# Side-chain swaps in an antibody Fv against a bacterial DUF982 protein

The target was a bacterial DUF982 domain-containing protein.

Target sequence: MDRLQFEVPVRIAPAPGLPVEEIYSVEQALDFLQNWPARRQGKIHEAAFNACFGATVDVVKTEDACRAFMTFCRVSGLLAKDMMVPGKRGGEARGLRI

Starting Fv, with each chain numbered sequentially: VH: EVQLVESGGGLVQPGGSLRLSCAASGFTFGTRAISWVRQAPGKGLEWVSVINHRDLTAYADSVKGRFTISRHNSKNTLYLQMNSLRAEDTAVYYCARLSGTSAVWGQGTTVTVSS VL: DIVMTQSPSFLSASVGDRVTITCRASQGKYTLLAWYQQKPGKAPKLLIYAADNLQSGVPSRFSGSGSGTEFTLTISSLQPEDFATYYCQQLDLSGQWTFGQGTKLEIK

Predicted complex (target, then binder):
Amino acid sequence: MDRLQFEVPVRIAPAPGLPVEEIYSVEQALDFLQNWPARRQGKIHEAAFNACFGATVDVVKTEDACRAFMTFCRVSGLLAKDMMVPGKRGGEARGLRI
Amino acid sequence: EVQLVESGGGLVQPGGSLRLSCAASGFTFGTRAISWVRQAPGKGLEWVSVINHRDLTAYADSVKGRFTISRHNSKNTLYLQMNSLRAEDTAVYYCARLSGTSAVWGQGTTVTVSS
Amino acid sequence: DIVMTQSPSFLSASVGDRVTITCRASQGKYTLLAWYQQKPGKAPKLLIYAADNLQSGVPSRFSGSGSGTEFTLTISSLQPEDFATYYCQQLDLSGQWTFGQGTKLEIK
Repeated sequence: MDRLQFEVPVRIAPAPGLPVEEIYSVEQALDFLQNWPARRQGKIHEAAFNACFGATVDVVKTEDACRAFMTFCRVSGLLAKDMMVPGKRGGEARGLRI
Repeated sequence: EVQLVESGGGLVQPGGSLRLSCAASGFTFGTRAISWVRQAPGKGLEWVSVINHRDLTAYADSVKGRFTISRHNSKNTLYLQMNSLRAEDTAVYYCARLSGTSAVWGQGTTVTVSS
Repeated sequence: DIVMTQSPSFLSASVGDRVTITCRASQGKYTLLAWYQQKPGKAPKLLIYAADNLQSGVPSRFSGSGSGTEFTLTISSLQPEDFATYYCQQLDLSGQWTFGQGTKLEIK
């Protein structure tokens, strides 16, 4: 496994009705964090960015960077909460709750 | 065989500037973070700066605003631009590829800041 | 900001002795801790990574242990070639590498 690969991807729902996206690595998480609107870059964004940066320089374990990124996604309302299940294609595009 | 070779050290007056280079070979240069670490005469190791594979950087507080780390991937070369040098910057400067499971160090280049 | 403090700063011992060097971190986080050996005029050499993993090519008399804020390097039977300065290193979350101040080991 690549050292920056997440063991379990972080699943996000960027907008209602869009497919769930999966973030598989520290690098993909950094891309997402770097493109986050500057006006919304608060302390939780900074913490996630620093953790992911730390993983790229081997000061933070990849699993801890993943956890920090998940926290950012949760606080930002990005974590996938509902999913479209296979048997409901004709209905609303809602994710499956766990 | 991974190798790092520093150059560009020398004698410089306080307030002066100097640019160090670190030539890398034996690995894909643009895929790993590379650091500068220094050691003053008779003293311990002090981390100076790091640049990761995405050109994001960090600096020790003692050099922030005065030193700039950069790299040129096609030349396999890391740089440290040192400005506003002080006597306490006198040290052997190493470039190093440091990770949680491995370390490769150059042999160092000496910077002396003295009148 | 993590401050790494080594003890002792200076140690004198005989060939065959068991030697222990301690490194204490000011903060107890999940971070990578390494031990380095440096001989005069040479670049540091990695001995132990992630607190207790022996680097390839390092003699088995070297070992590391510890977690949280306190870590140790042990040399089980000191050899003449082990005279050197030893550094612990732990990285902080801002991407900085923090080294201990060093322990100079001399052989009697």

All structures and binding changes described here were computed, and none was measured in the laboratory.

## The heavy chain's second and third loops

In the first round, the binder carrying heavy L98P was predicted to bind less well than its parent, the starting design. Leu98 in CDR-H3 had only grazed target Val57 and Asp58, and the variant could not be placed reliably. Proline restricts the backbone and may have distorted the loop.

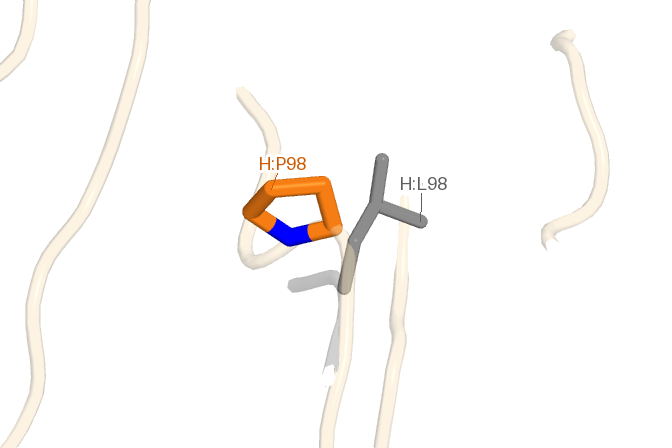
Heavy L98P, with the old side chain gray and the new one orange; target residues, blue in these close-ups, are too distant to appear. These views use one predicted model apiece and draw its polar contacts as dashes; a bond that most other predictions lack is treated as absent in the text.

Heavy N52V + light L93V neither helped nor hurt predicted binding. In CDR-H2, Val52 still lay against target Phe53 and Thr56 but lacked asparagine's hydrogen bond to Thr56. In CDR-L3, Val93 met target Val59, whereas leucine had skimmed Asn50 and Val60. The binder shifted, gaining and losing contacts elsewhere in changes that perhaps cancelled out. The parent was kept.

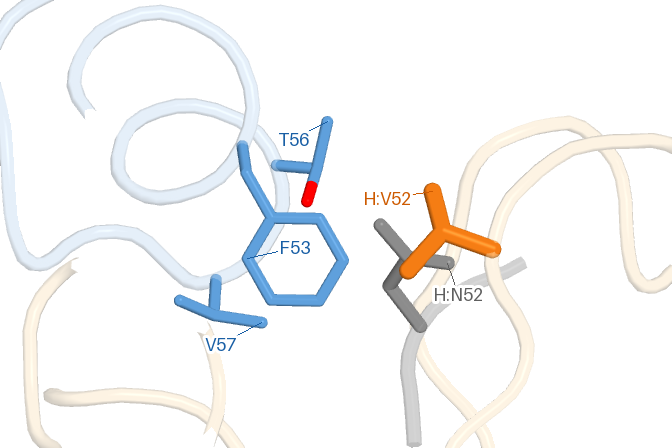
Heavy N52V beside target Phe53, Thr56 and Val57.

Carrying heavy L98F, the binder was expected to be much like the parent, which again stayed. The ring only brushed target Asp58, and neighbouring heavy Ser99 lost its contact with that residue. Position 98 apparently had room for bulk but little to gain from it.

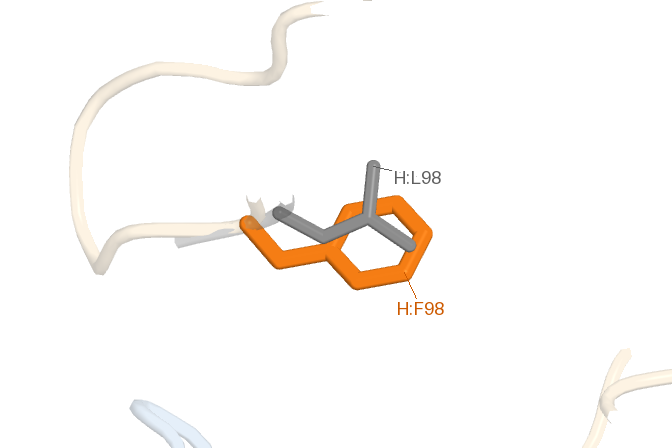
Heavy L98F, with no target residue near enough to draw.

Under heavy L56Y, predicted affinity fell. Leu56 in CDR-H2 had rested against target Phe49 and Phe53, an aromatic patch on a helix. The variant had no dependable docking position, so its contacts were unknown, but the longer, rigid tyrosine may have fitted this patch poorly.

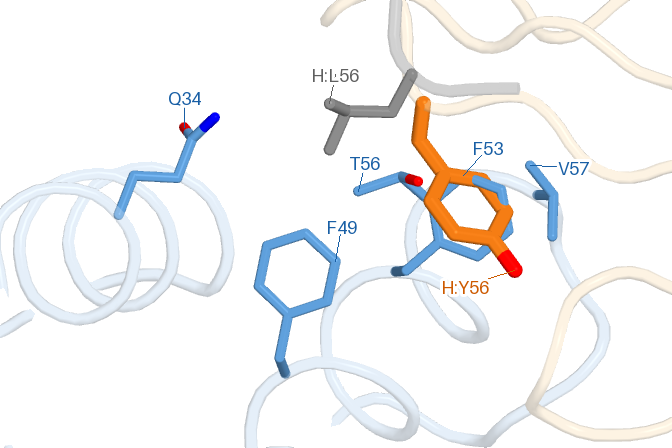
Heavy L56Y, overlaid on the parent's pose, near target Gln34, Phe49 and Phe53.

Once heavy G100R was made, the modelled interaction was greatly strengthened, and the variant became the parent. Gly100 in CDR-H3 had scarcely reached target Asp58. Arg100 formed a backbone-to-backbone hydrogen bond with it and lay against Val59 and Lys61 in the same target loop. Arginine's long aliphatic stem can cover surface that glycine leaves bare, which probably helped.

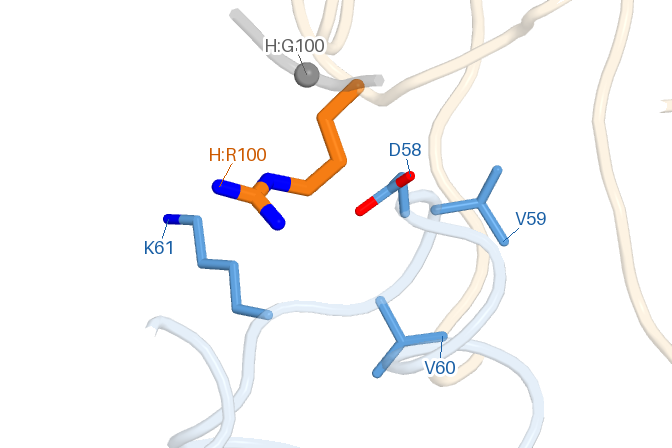
Heavy G100R beside the target loop from Asp58 to Lys61.

The computed grip of the heavy N52R + A58L variant loosened sharply. In the parent's CDR-H2, Asn52 had hydrogen-bonded to target Thr56 and Ala58 had touched target Phe53. No trustworthy complex emerged with the larger residues. Crowding against the helix was a plausible cause, although neither swap could be blamed individually.

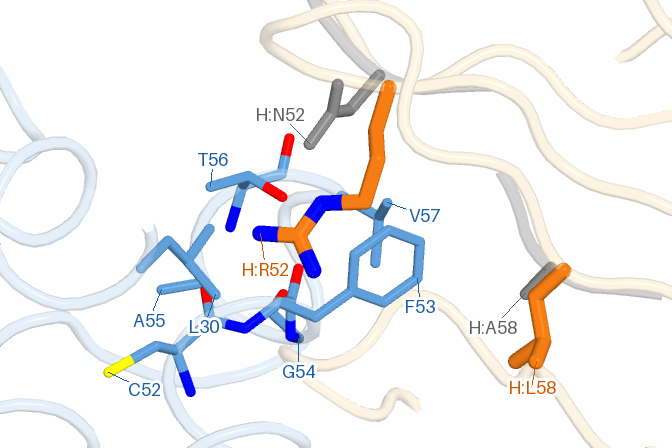
Heavy N52R + A58L, overlaid on the parent's pose, near target Leu30, Phe53, Thr56 and Val57.

Computationally, the binder carrying heavy R100A bound far less well than the parent. Alanine preserved the backbone hydrogen bond to target Asp58 but gave up the contacts with Val59 and Lys61. A new salt bridge from heavy Arg54 to target Glu27 did not compensate. This suggested that the benefit of Arg100 came from its side chain and that the backbone bond was insufficient alone.

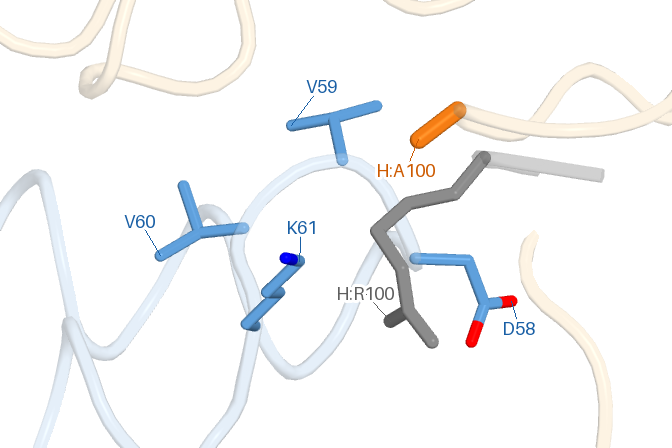
Heavy R100A beside target Asp58, Val59, Val60 and Lys61.

Heavy R100E + light S94N badly hurt predicted binding. Glu100 made only glancing contact with target Asp58 and Lys61, while Asn94 in CDR-L3 hydrogen-bonded to target Asn50, which serine had just grazed. The swaps were not separated, but the result with alanine made losing arginine the likelier cause. An acid near Asp58 may also have been unwelcome. The parent retained Arg100.

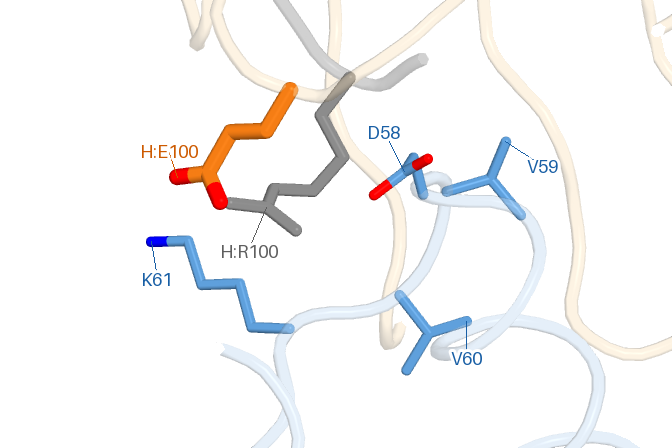
Heavy R100E beside target Asp58, Val59, Val60 and Lys61.

## The light chain's third loop and the heavy chain's first

Carrying light G95P + W97L, the binder was predicted to be stronger than the parent, and it took over that role. Neither original CDR-L3 residue had touched the target consistently. Pro95 now sat against helical Asn50, Phe53 and Gly54 of the target, and Leu97 reached Val59. Compact nonpolar side chains seemed to suit this surface, and proline may have stiffened the loop, but this round could not divide the credit.

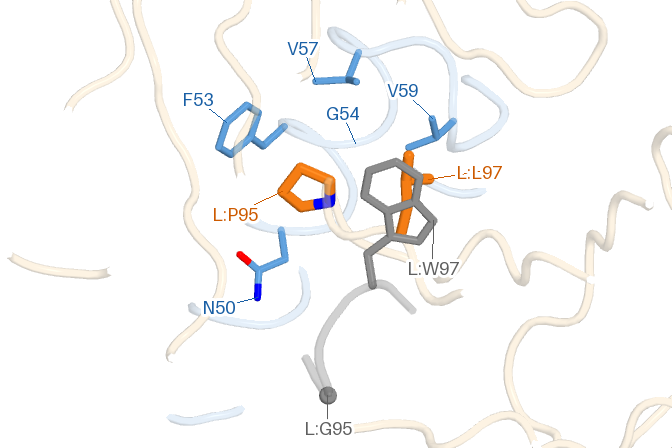
Light G95P + W97L, with the old binder overlaid on the new pose, near target Asn50, Phe53, Gly54 and Val59.

Under heavy A33G, computed affinity rose, and the swap was carried forward. Ala33 in CDR-H1 had pressed against target Val57, whereas glycine only skimmed Thr56 and Val57. The gains lay elsewhere: heavy Thr31 and Arg32 engaged target Arg3, and heavy Arg100 added a hydrogen bond to the backbone of target Asp58. Removing the methyl group may have let the heavy loops settle better.

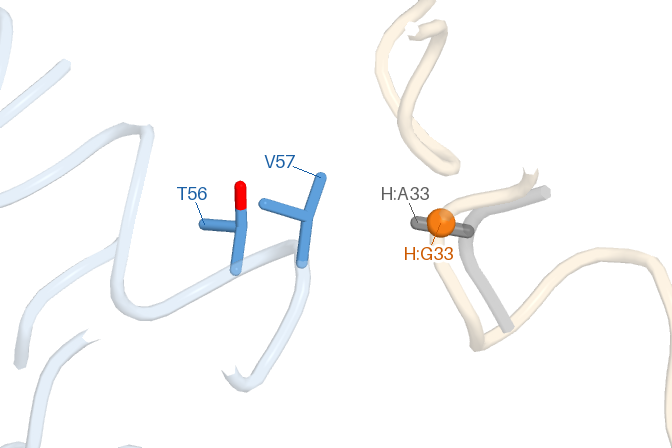
Heavy A33G beside target Thr56 and Val57.

Once light S94V was made, the predicted interaction was undermined. Valine made firmer contact with target Asn50, Gly54, Val59 and Val60, all of which serine had touched lightly. However, heavy Arg100 lost its contact and backbone hydrogen bond with target Val60, and heavy Arg54 lost its bond to target Gln34. Filling this space apparently disturbed more valuable interactions.

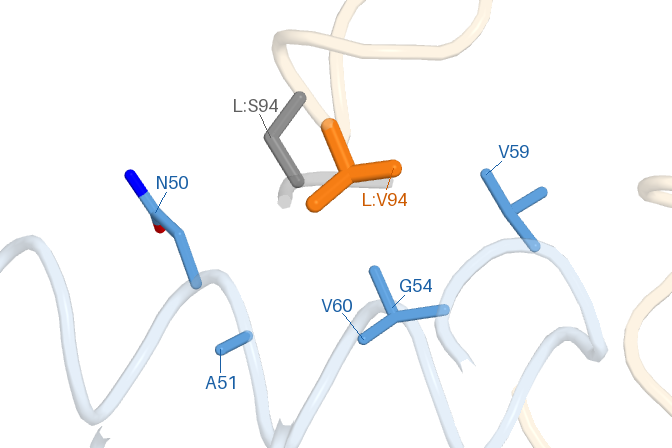
Light S94V among target Asn50, Ala51, Gly54, Val59 and Val60.

The modelled grip of the light Q96K variant neither tightened nor loosened. Neither glutamine nor lysine at this CDR-L3 position made lasting contact with the target, so the added charge had no evident partner. The parent kept Gln96.

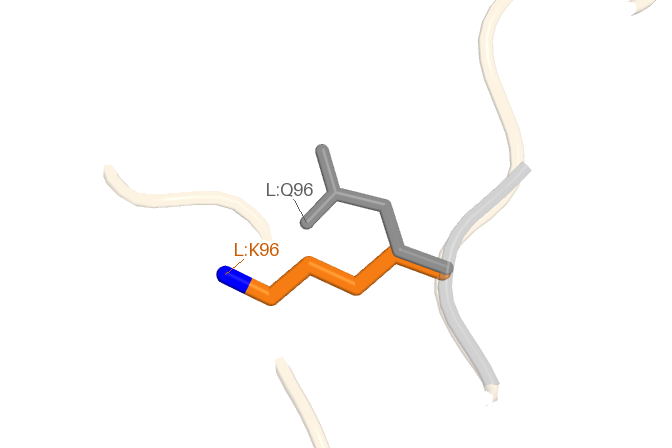
Light Q96K, with no target residue close enough to show.

Computationally, the binder carrying heavy T31K bound comparably to the parent, and the swap was not adopted. Both residues hydrogen-bonded to target Arg3 through their own backbone, which probably explained why the side chain mattered little.

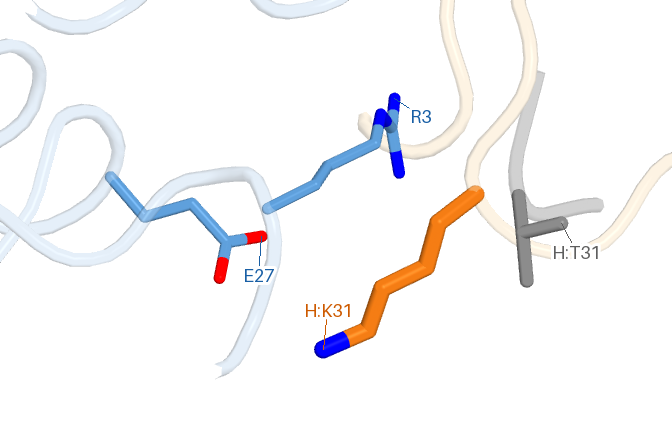
Heavy T31K near target Arg3 and Glu27.

## Heavy position 50 and the light-chain loops

Heavy V50A hurt predicted binding. Val50 in CDR-H2 had nestled against both Phe53 and Val57, a turn apart on the target helix. Alanine hardly reached Phe53 and lost Val57, and the bond from heavy Arg54 to target Gln34 also disappeared. The smaller side chain probably left this hydrophobic site underfilled.

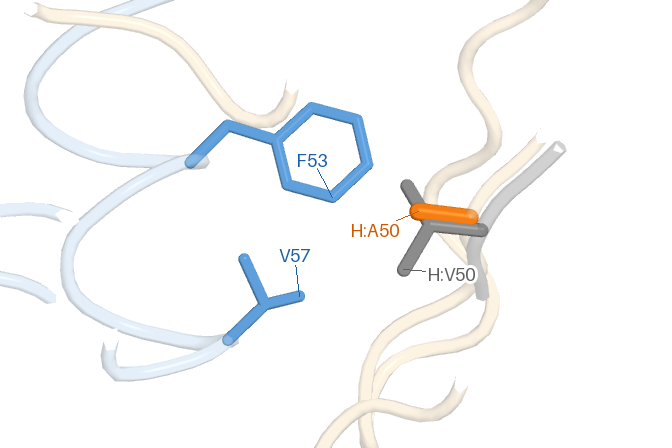
Heavy V50A beside target Phe53 and Val57.

Carrying light P95G, the binder was expected to be much weaker than the parent. Proline's contacts with target Asn50, Phe53 and Gly54 gave way to faint ones with Gly54, Val57 and Val59, and light Leu97 came away from target Val59. This reversion isolated Pro95 as important in the parent, probably both for covering the helix and for holding Leu97 in place.

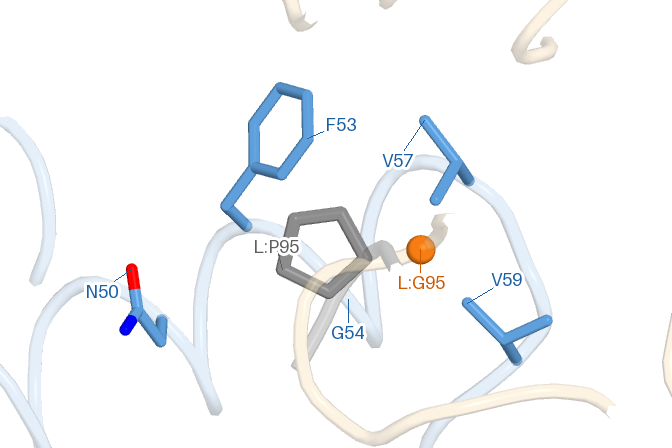
Light P95G near target Asn50, Phe53, Gly54, Val57 and Val59.

Under light L32R + L97E, predicted affinity declined. Leu32 in CDR-L1 had leaned on target Lys61; arginine formed a salt bridge with target Asp64 but brought its positive charge close to that lysine. Glu97 kept leucine's contact with target Val59, placing an acid against a nonpolar side chain. Heavy Arg100 gained a salt bridge to target Asp58 but lost hydrogen bonds to the Asp58 and Val60 backbone. Either swap could have been responsible.

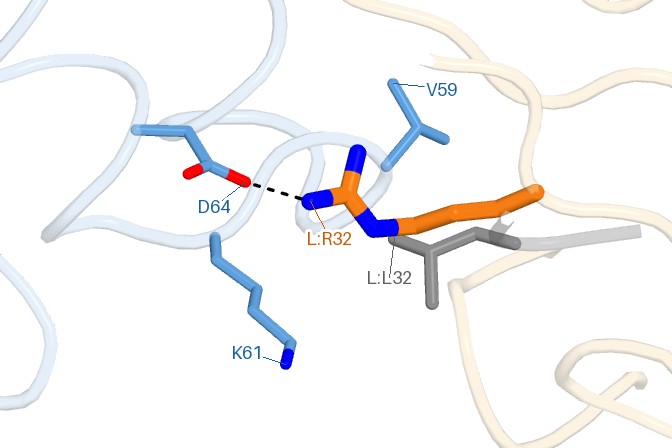
Light L32R near target Val59, Lys61 and Asp64.

Once heavy A58S + light L91N was introduced, the modelled interaction stayed about level, and the parent was retained. Heavy Ser58 touched target Phe53 as alanine had. In CDR-L3, Asn91 kept leucine's contact with target Val59 and added a hydrogen bond to its backbone. That gain may have been offset by heavy Arg100 losing bonds to the backbone of target Asp58 and Val60.

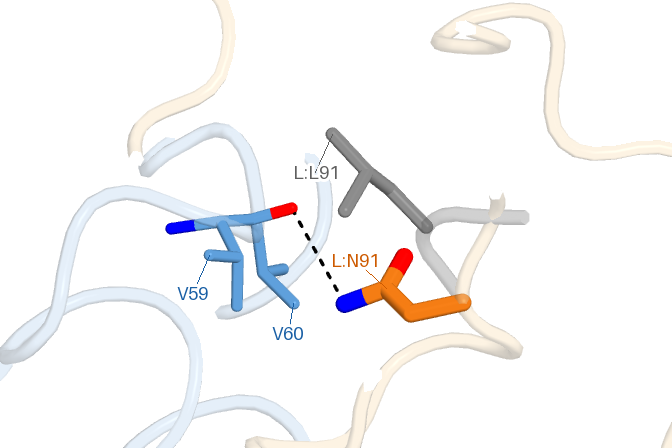
Light L91N beside target Val59 and Val60.

The predicted grip of the heavy V50M variant loosened. Methionine kept valine's contact with target Val57 but lost Phe53, and heavy Asn52 no longer lay snugly against target Thr56. Heavy Arg100 also replaced heavy Arg32 as the salt-bridge partner of target Asp58. Since both a shorter and a longer residue fared worse, the site seemed to prefer valine's compact, branched shape.

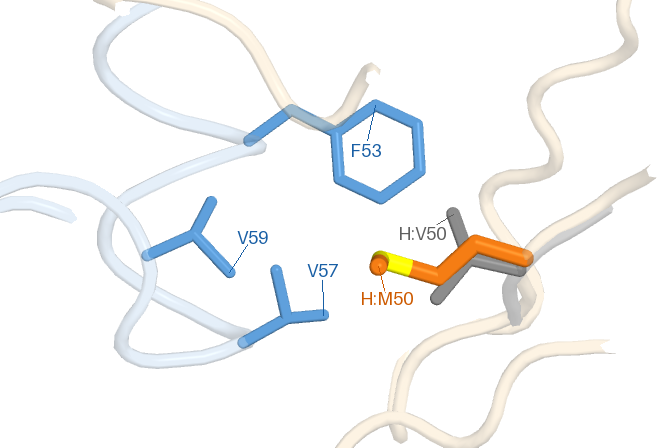
Heavy V50M near target Phe53, Val57 and Val59.

## What the target asked of a binder

The best design combined heavy A33G + G100R with light G95P + W97L. It was predicted to bind far better than the starting Fv, with a confidently modelled interface.

Its sequence: VH: EVQLVESGGGLVQPGGSLRLSCAASGFTFGTRGISWVRQAPGKGLEWVSVINHRDLTAYADSVKGRFTISRHNSKNTLYLQMNSLRAEDTAVYYCARLSRTSAVWGQGTTVTVSS VL: DIVMTQSPSFLSASVGDRVTITCRASQGKYTLLAWYQQKPGKAPKLLIYAADNLQSGVPSRFSGSGSGTEFTLTISSLQPEDFATYYCQQLDLSPQLTFGQGTKLEIK

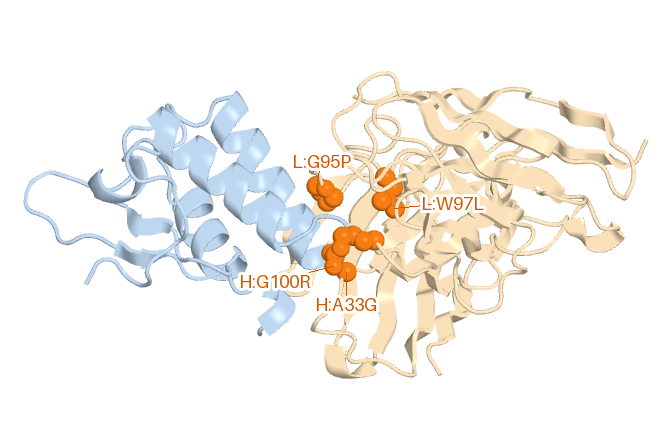
The whole complex, with the target pale blue, the binder pale orange and side chains that differ from the start as orange spheres.

The predictions favored close, mostly nonpolar cover for the target helix bearing Phe49, Phe53 and Val57. Valine suited heavy 50, leucine heavy 56 and proline light 95, while glycine was preferable to alanine at heavy 33. Along the adjoining target loop, Asp58 to Lys61, they favored arginine at heavy 100, which combined a long contact surface with hydrogen bonds to the target backbone. Light leucines 32, 91 and 97 flanked that loop, although none was tested alone.

Polar contacts completed the modelled interface. Heavy Arg54 paired with target Glu27 and Asp31, heavy His53 bonded to Glu27, and heavy Arg32 paired with Asp58, but these residues were never varied. Heavy 31 and light 96 tolerated lysine without benefit.

The predictions argued against alanine or methionine at heavy 50, tyrosine at heavy 56, proline at heavy 98, valine at light 94, and enlarging heavy 52 and 58 together. Above all, they favored keeping heavy Arg100 and light Pro95: new contacts brought no predicted gain in the variants that loosened the arginine's hold on the target loop.